# Substitutions in an antibody Fv directed at flagellar protein FliT

The target is flagellar protein FliT from Pseudoalteromonas.

Target sequence: MVDIDGLFVKLDDATKAIEQEEYGKAQEGIVAISELLHAIEQHQWVEHQEKMVRFEQAFRTLLTQVAQAKEQTKDQLGTFRRNTGKLKAYRANL

Starting Fv, with heavy (HC) and light (LC) chains each numbered sequentially: VH: DVQLQESGPGLVKPSQSLSLTCTVTGYSITRVNAWNWIRQFPGNELEWMGYIDFDGNTYYNPSLKSRISITRDTSKNQFFLQLNPVTTEDTATYYCARLLLLVGYFDYWGQGTLVTVSA VL: DIKMTQSPSLMSASPGEKVTMTCSASSSVFFVYWYQQKPRSSPKPWIYLSSRLMSGVPARFSGSGSGTSYSLTISSMEAEDAATYYCQQFENNIATFGAGTKLEIK

Backbone model:
């Protein structure tokens, strides 16, 4: 099972990496978050629905900022959009 | 290294406007995050007053909504508090602080400035 | 608007004592944040995301809780821990603070 609160810790770490202009470190954090989002079990999505909505909004903001700073992060924005579709699907089933 | 510094008059008369400036160094106020005013009353109670975010959107404490305005000047990397009108109950130490908007806590605070509202 | 209620408002502890203070939210919140403030200083972030220590915070501190009930614990009180501690929440773009718990050394 994925540590849902741990996603927010990784988000905070990635934000601070961008602040320090460590864009490679921020990209590594974004990849790790994307992989964890894929590993979230269906019952976790249902149980943590509102927290996941808040996370999705924050993660989208982070991805937009990184994409503007580095072209190579554009591929990570595409991956996030696919994972966001999963989140929207889980929200609709509630 | 992010630093915030409050400035403005320390004495304001009742019914007038309180105006404060926060000068931010080491981080552009147009990058992600939010820029807040927080005050501490003589009894040490903290009250969040409001913020202006990186896009210029504002959010205010409902208890202050009719009296508060937060604005910014991105060219000077400054943001401002206006509270109008004030009463003696607005006497407090005023802090500016950065909210890590994606997470929800205040990581950098200014040193604070005492504002006394007195006739 | 979510109110944060801290208890007790004032407490004392001898060196080595375990200290626990509480923070209650009027409705469920995702996370609580804790600040330490000493006289003539700005509040310092101390615990974030309810249970994670800020860098440099001694390991004797811990945070726990969920929903409406949260706590800060010091496993063994030290003199330098005497301070006022505030909890804070941030839901719906509105932050609110508790009234604080003042912790004194005996």
């Amino acid at each position: 099972m994925v540590d849902i609160d741990g996603l927010f810790v990784k988000l905070d770490d990635a934000t601070k990496a961008i602040e320090q202009e460590e864009y490679g470190k921020a990209q590594e954090g974004i990849v790790a978050i994307s992989e964890l989002l894929h590993a979230i079990e269906q019952h976790q999505w249902v149980e943590h629905q509102e927290k996941m909505v808040r996370f999705e909004q924050a993660f989208r903001t982070l991805l937009t900022q990184v994409a503007q700073a580095k072209e190579q992060t554009k591929d990570q924005l595409g991956t996030f959009r696919r994972n966001t579709g999963k989140l929207k699907a889980y929200r609709a089933n509630l | 290294d992010v630093q915030l510094q409050e400035s403005g008059p320390g004495l304001v008369k009742p019914s007038q406007s309180l105006s404060l400036t926060c000068t931010v160094t080491g981080y552009s106020i147009t990058r992600v995050n939010a820029w807040n005013w927080i005050r501490q009353f003589p009894g040490n109670e903290l009250e969040w007053m409001g913020y202006i975010d990186f896009d210029g959107n504002t959010y205010y404490n409902p208890s202050l909504k009719s009296r508060i305005s937060i604005t910014r000047d991105t060219s000077k990397n400054q943001f401002f508090l206006q509270l109008n009108p004030v009463t003696t109950e607005d006497t407090a130490t005023y802090y500016c602080a950065r909210l890590l908007l994606l997470v929800g806590y205040f990581d950098y605070w200014g040193q604070g400035t005492l504002v006394t509202v007195s006739a | 608007d979510i109110k944060m209620t801290q208890s007790p408002s004032l407490m004392s502890a001898s060196p080595g004592e375990k200290v626990t203070m509480t923070c209650s939210a009027s409705s469920s919140v995702f996370f609580v944040y804790w600040y330490q403030q000493k006289p003539r200083s700005s509040p310092k972030p101390w615990i974030y995301l309810s249970s994670r220590l800020m860098s440099g915070v001694p390991a004797r501190f811990s945070g726990s809780g969920s929903g409406t009930s949260y706590s800060l614990t010091i496993s063994s009180m030290e003199a330098e821990d005497a301070a006022t501690y505030y909890c804070q929440q941030f839901e719906n773009n509105i932050a609110t603070f508790g009234a604080g718990t003042k912790l004194e050394i005996k």

All structures and binding outcomes described here are computed predictions, and none has been measured in the laboratory.

## Step 1: HC D53N and F54Y

HC D53N removes a charge from Asp53, which makes no steady contact with FliT. HC F54Y adds a hydroxyl to Phe54, whose ring rests on target Thr61. Both lie in CDR-H2.

The variant ranks worse, so the starting design remains the incumbent. Asn53 also has no steady partner, and Tyr54 only grazes Thr61. Looser packing may be the cost, but so may an effect of Asn53 on the loop.

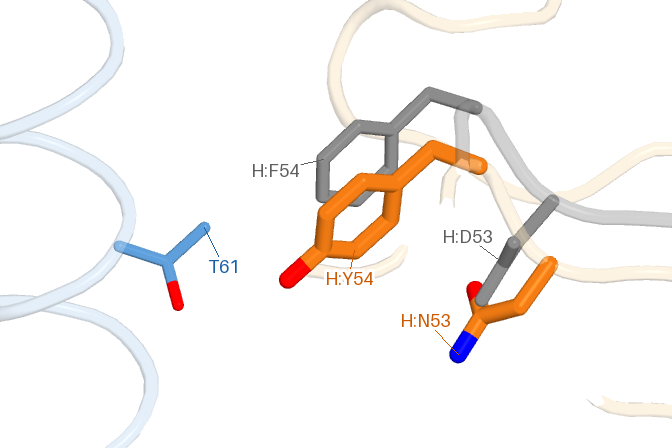
HC F54Y and D53N near target Thr61, with old side chains in gray, new ones in orange and the target in blue. Here and below, any dashes link polar atoms that lie close in one sampled model; the text follows the consensus of the predictions, so the two can differ.

## Step 2: HC F54R and L102P, LC F30R

HC F54R replaces the ring on target Thr61. HC L102P alters a CDR-H3 leucine seated against target Ala58, Thr61 and Leu62. LC F30R replaces a CDR-L1 ring lying along target Glu50, Lys51 and Arg54.

Predicted binding is far weaker, and the incumbent stays. The variant cannot be placed reliably on FliT. Changing three hydrophobic contacts at once, while constraining the backbone with proline, is plausibly too disruptive.

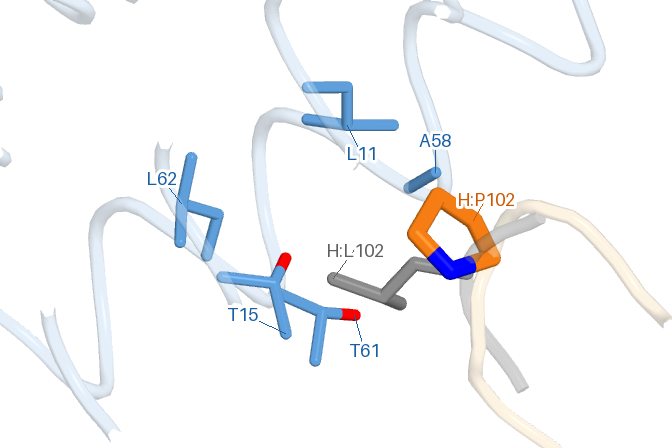
HC L102P, overlaid on the earlier design's pose, with target Leu11, Thr15, Ala58, Thr61 and Leu62.

## Step 3: HC L102I, LC F30L

HC L102I moves the branch point of the side chain touching target Ala58, Thr61 and Leu62. LC F30L trades the ring beside target Glu50, Lys51 and Arg54 for a smaller aliphatic group.

This pair ranks far better and becomes the incumbent. Ile102 leaves Ala58 but spans target Leu11, Thr15, Thr61 and Leu62, while Leu30 keeps the ring's partners. HC Thr30 gains a backbone hydrogen bond to target Gln68, HC Arg31 settles against that glutamine, and HC Val32 takes over from HC Phe54 at Thr61. The nonpolar replacements may let the Fv seat better, though neither can be credited alone.

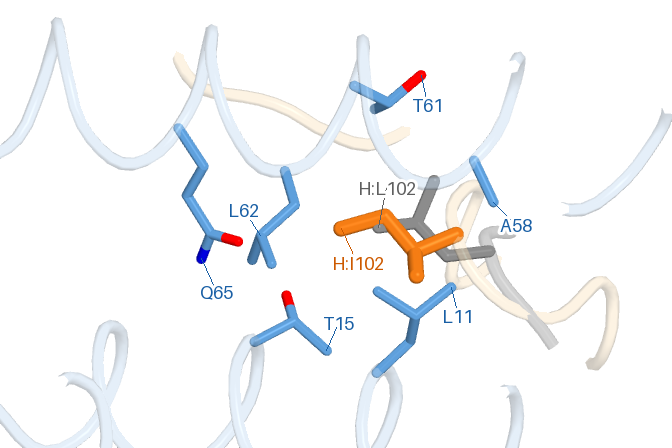
HC L102I among target Leu11, Thr15, Ala58, Thr61, Leu62 and Gln65.

## Step 4: HC I102K, LC M54E

HC I102K puts a charge where isoleucine meets target Leu11, Thr15, Thr61 and Leu62. LC M54E changes a CDR-L2 methionine with no steady target contact.

The result is expected to be a far weaker binder and is dropped. Its docking is uncertain, but burying lysine between two target leucines is probably costly.

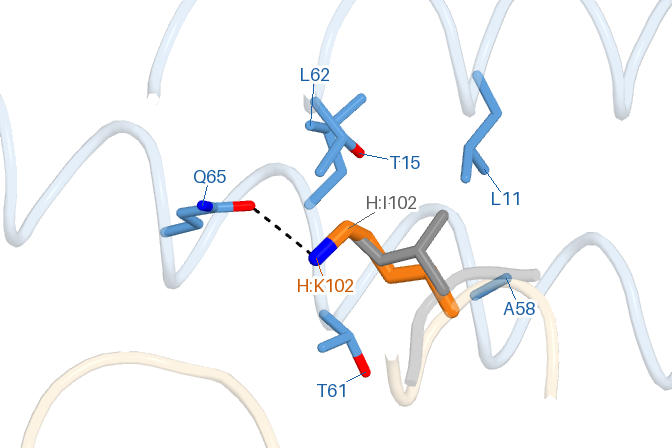
HC I102K with target Leu11, Thr15, Thr61 and Leu62.

## Step 5: LC F31N and Y48M

LC F31N removes a CDR-L1 ring that contacts target Asp5, Phe8 and Lys51. LC Y48M replaces a framework tyrosine lying against target Asp12.

Predicted affinity is far lower, leaving the incumbent in place. No dependable arrangement of the complex emerges. One or both rings may provide broad packing surfaces that the replacements cannot match.

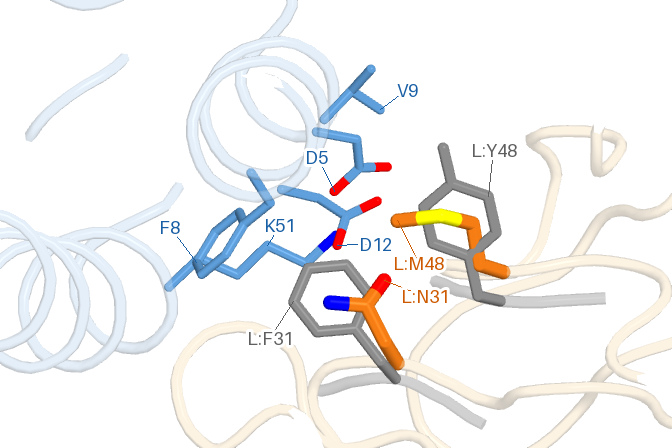
LC F31N and Y48M beside target Asp5, Phe8, Val9, Asp12 and Lys51.

## Step 6: HC I102K and V103I, LC M54E

HC I102K again alters the contact with target Leu11, Thr15, Thr61 and Leu62, alongside LC M54E at a noncontacting position. HC V103I enlarges the valine touching target Asp12.

The combination ranks far worse and is discarded, again without a trustworthy placement. The extra carbon at HC 103 evidently does not rescue the other two substitutions.

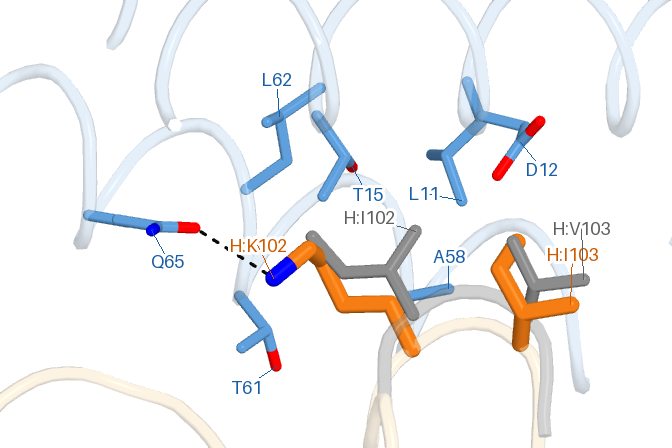
HC I102K and V103I near target Leu11, Asp12, Thr15, Thr61 and Leu62.

## Step 7: HC R31Y and I102S

HC R31Y replaces the CDR-H1 arginine resting on target Gln68. HC I102S shortens the side chain spanning target Leu11, Thr15, Thr61 and Leu62.

The incumbent holds, as the variant's predicted binding is far weaker. The new contacts are too uncertain to read. Small, polar serine probably leaves the leucine patch uncovered, although Tyr31 may contribute.

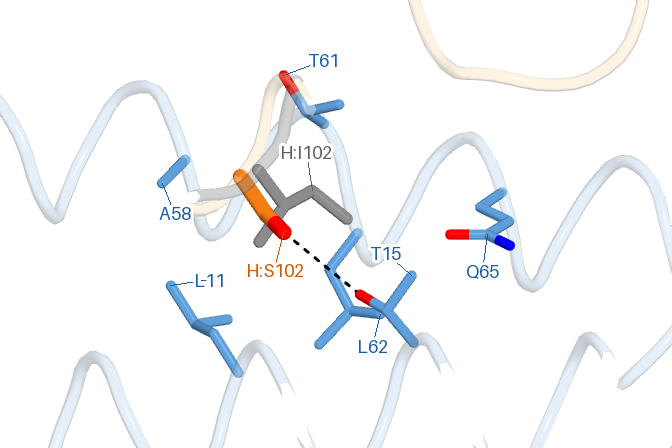
HC I102S facing target Leu11, Thr15, Thr61 and Leu62.

## Step 8: HC F54Y and L100A

HC F54Y returns, with Phe54 now lying against target Thr64. HC L100A trims a CDR-H3 leucine that touches target Thr15 and Lys16.

Predicted affinity is higher, and both substitutions are carried forward. Tyr54 stays on Thr64, whereas Ala100 has no steady contact. These contacts do not explain the gain. The contrast with step 1 shows that one substitution can appear in both a loss and a gain, depending on its companions and background.

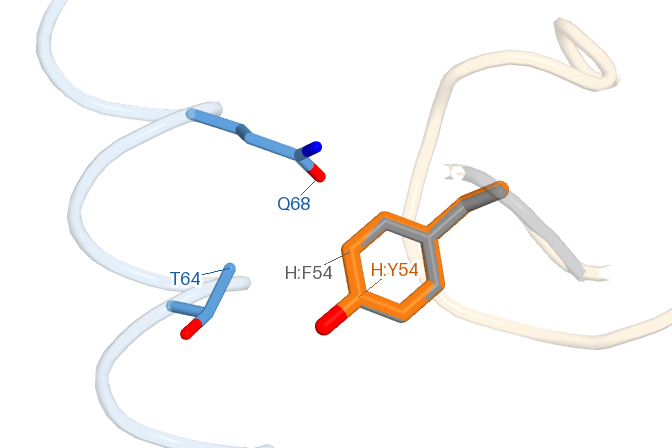
HC F54Y beside target Thr64 and Gln68.

## Step 9: HC I102K, LC L30N

HC I102K replaces the isoleucine on target Leu11, Thr15, Thr61 and Leu62. LC L30N puts an amide where leucine meets target Glu50, Lys51 and Arg54.

This variant ranks far worse and is set aside. Lys102 keeps the isoleucine's partners, reaches target Ala58 and hydrogen bonds to target Thr15 and Gln65. Asn30 retains only Lys51, while target Arg54 gains hydrogen bonds from HC Val103, LC Tyr33 and LC Phe90. The added bonds apparently cannot repay the cost of stripping water from lysine, of losing packing at LC 30, or both.

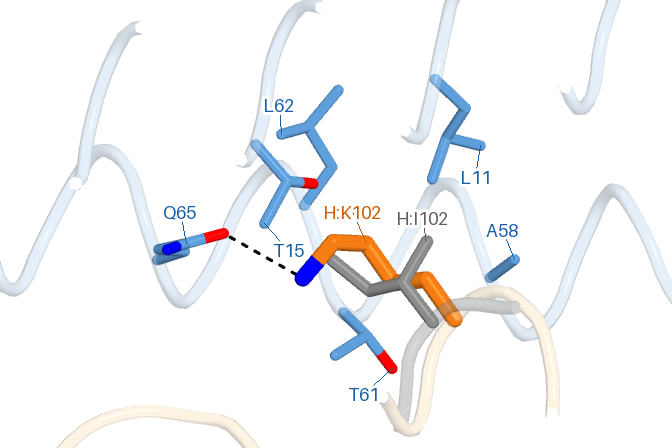
HC I102K among target Leu11, Thr15, Ala58, Thr61, Leu62 and Gln65.

## Step 10: HC T30S, LC R52Y

HC T30S alters a residue with a backbone hydrogen bond to target Gln68. LC R52Y replaces a CDR-L2 arginine that forms a salt bridge with target Asp3 and leans on Val9.

Predicted binding is about the same, and the incumbent is retained. Ser30 preserves the backbone bond, and Tyr52 hydrogen bonds to Asp3 while still covering Val9. Each replacement seems to do its predecessor's job.

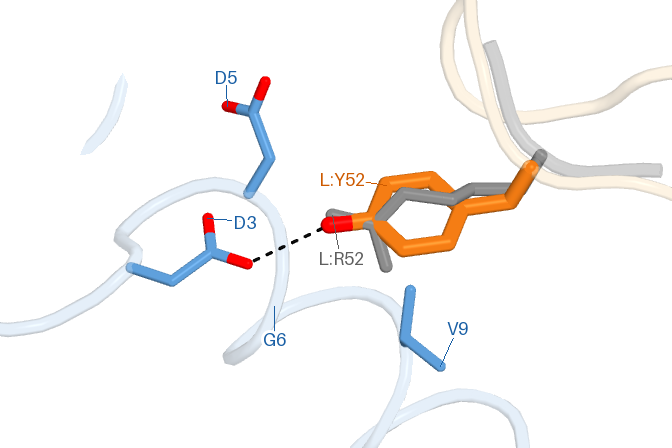
LC R52Y with target Asp3, Asp5, Gly6 and Val9.

## Step 11: HC T30K and V32Y, LC F90W

HC T30K and V32Y enlarge two CDR-H1 residues with backbone hydrogen bonds to target Gln68; Val32 also touches target Thr61, Thr64 and Gln65. LC F90W enlarges a CDR-L3 residue that just brushes target Arg54.

Expected to be a weaker binder, the variant is not kept. Both Gln68 bonds disappear, Tyr32 retains only Thr61 and Gln65, and Trp90 remains marginal. HC Ile102 gains target Ala58 but loses Thr61 and Leu62, suggesting that added bulk displaces the central contact.

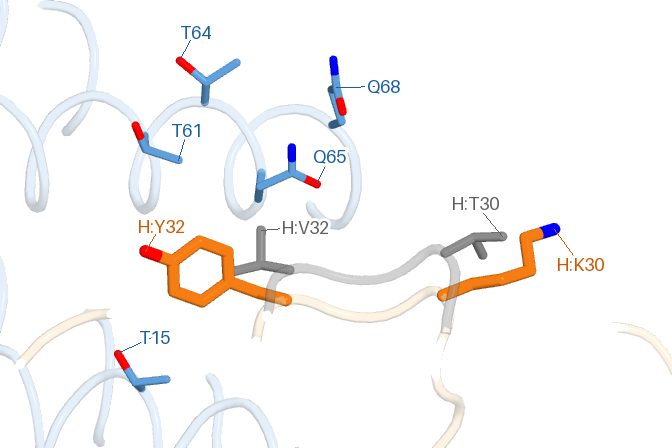
HC V32Y and T30K near target Thr61, Thr64, Gln65 and Gln68.

## Step 12: HC R31H and Y105L

HC R31H changes an arginine that now only skims target Ile18, Gln68 and Gln72. HC Y105L removes the CDR-H3 tyrosine that hydrogen bonds to target Asp12 and Lys16.

Predicted affinity is far lower, so the incumbent stands. His31 lies against Gln68, but Leu105 has no steady partner, and HC Asn33 loses its hydrogen bond to target Glu19. The missing polar bonds are the likeliest cause, though neither substitution is tested alone.

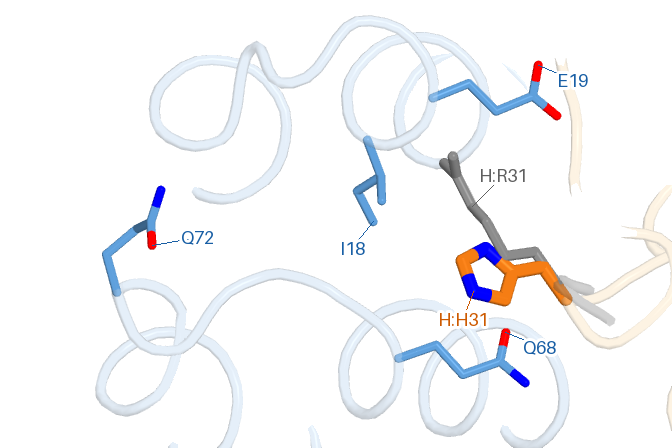
HC R31H beside target Ile18, Glu19, Gln68 and Gln72.

## Step 13: HC V103Y and Y105R

HC V103Y places a ring where valine touches target Asp12. HC Y105R puts a positive charge where tyrosine bonds to target Asp12 and Lys16.

The pair ranks far worse and is rejected. Tyr103 contacts target Phe8, Leu11 and Asp12 and hydrogen bonds to the target backbone. Arg105 forms a salt bridge with Asp12 but sits near the positive Lys16. LC Phe31 loses target Asp5, and LC Arg52 loses target Asp3. Repulsion, crowding or both may outweigh the new bonds.

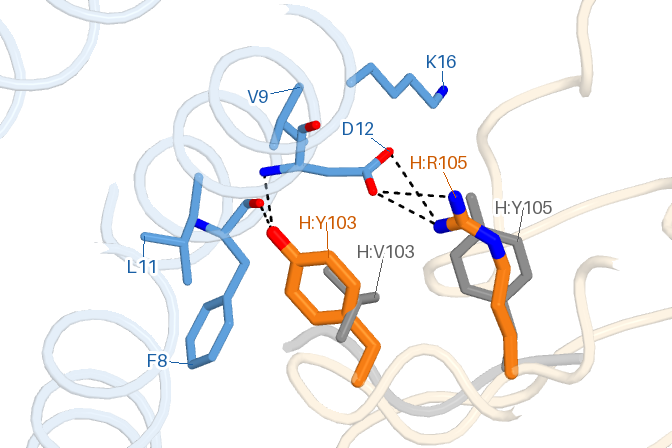
HC V103Y and Y105R with target Phe8, Leu11, Asp12 and Lys16.

## Step 14: HC V32L, T58I and I102L

HC V32L lengthens the valine contacting target Thr61, Thr64, Gln65 and Gln68. HC T58I changes a CDR-H2 residue with no steady target contact. HC I102L restores leucine where isoleucine spans target Leu11, Thr15, Thr61 and Leu62.

Predicted binding is stronger, making this the incumbent. Leu32 touches only Gln65, Ile58 stays off the target, and Leu102 sits on target Ala58, Thr61 and Leu62. Hydrogen bonds to target Gln68 and Glu19 are lost, so the contacts offer no clear explanation. Isoleucine at HC 102 is evidently not essential.

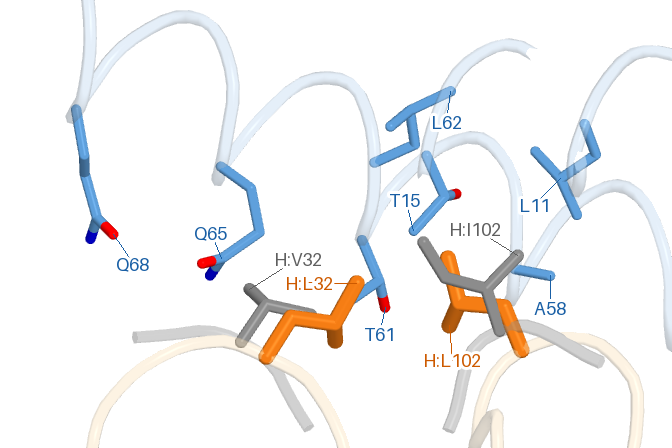
HC I102L and V32L near target Ala58, Thr61, Leu62, Gln65 and Gln68.

## Step 15: HC L102P, LC R52M

HC L102P replaces the leucine on target Ala58, Thr61 and Leu62. LC R52M neutralizes the arginine that pairs with target Asp3 and covers Val9.

The variant ranks far worse and is not adopted. Pro102 touches target Leu11 and Ala58 but misses Thr61 and Leu62. Met52 keeps Val9 without the salt bridge, and HC Asp107 approaches the likewise negative target Glu19. Proline's short reach and rigidity probably contribute, together with poorer charge pairing.

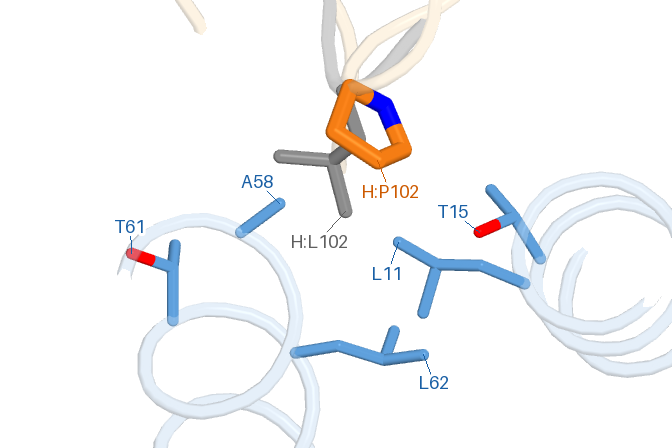
HC L102P among target Leu11, Thr15, Ala58, Thr61 and Leu62.

## The resulting design

The best design comes from step 14 and ranks far better than the start, with a confidently predicted interface. It carries HC V32L, F54Y, T58I and L100A, plus LC F30L.

Final sequence: VH: DVQLQESGPGLVKPSQSLSLTCTVTGYSITRLNAWNWIRQFPGNELEWMGYIDYDGNIYYNPSLKSRISITRDTSKNQFFLQLNPVTTEDTATYYCARLALLVGYFDYWGQGTLVTVSA VL: DIKMTQSPSLMSASPGEKVTMTCSASSSVLFVYWYQQKPRSSPKPWIYLSSRLMSGVPARFSGSGSGTSYSLTISSMEAEDAATYYCQQFENNIATFGAGTKLEIK

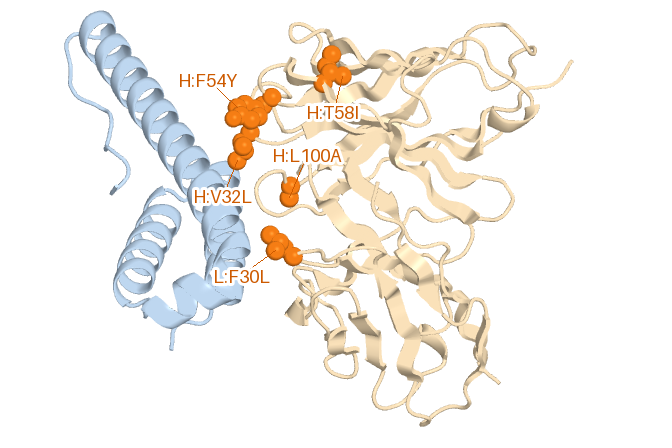
The whole final complex, with FliT in pale blue, the Fv in pale orange and side chains that differ from the start as orange spheres.

## What FliT asks of a binder

The predictions favor leucine or isoleucine at HC 102, against the helical surface around target Thr61 and Leu62. Nearby, they favor compact HC Val103 on target Asp12 and neutral HC Tyr105, which can hydrogen bond to both Asp12 and Lys16. Salt bridges join HC Arg98 to target Glu19 and HC Asp107 to target Lys16, while aliphatic HC Leu32 rests on target Gln65.

On the LC, the favored design sets Leu30 along target Glu50, Lys51 and Arg54, aromatic Phe31 and Tyr48 on target Phe8 and Asp12, and Leu49 on target Phe8 and Val9. LC Glu91 pairs with target Arg54. LC 52 accepts arginine or tyrosine, each offering target Asp3 a polar partner.

The predictions disfavor variants with lysine, serine or proline at HC 102, polar residues at LC 30 or 31, tyrosine at HC 32 or 103, or loss of HC Tyr105. Because every step combines substitutions, these preferences are inferences. Overall, fitted nonpolar packing and compatible charges appear to matter more to predicted affinity than additional hydrogen bonds.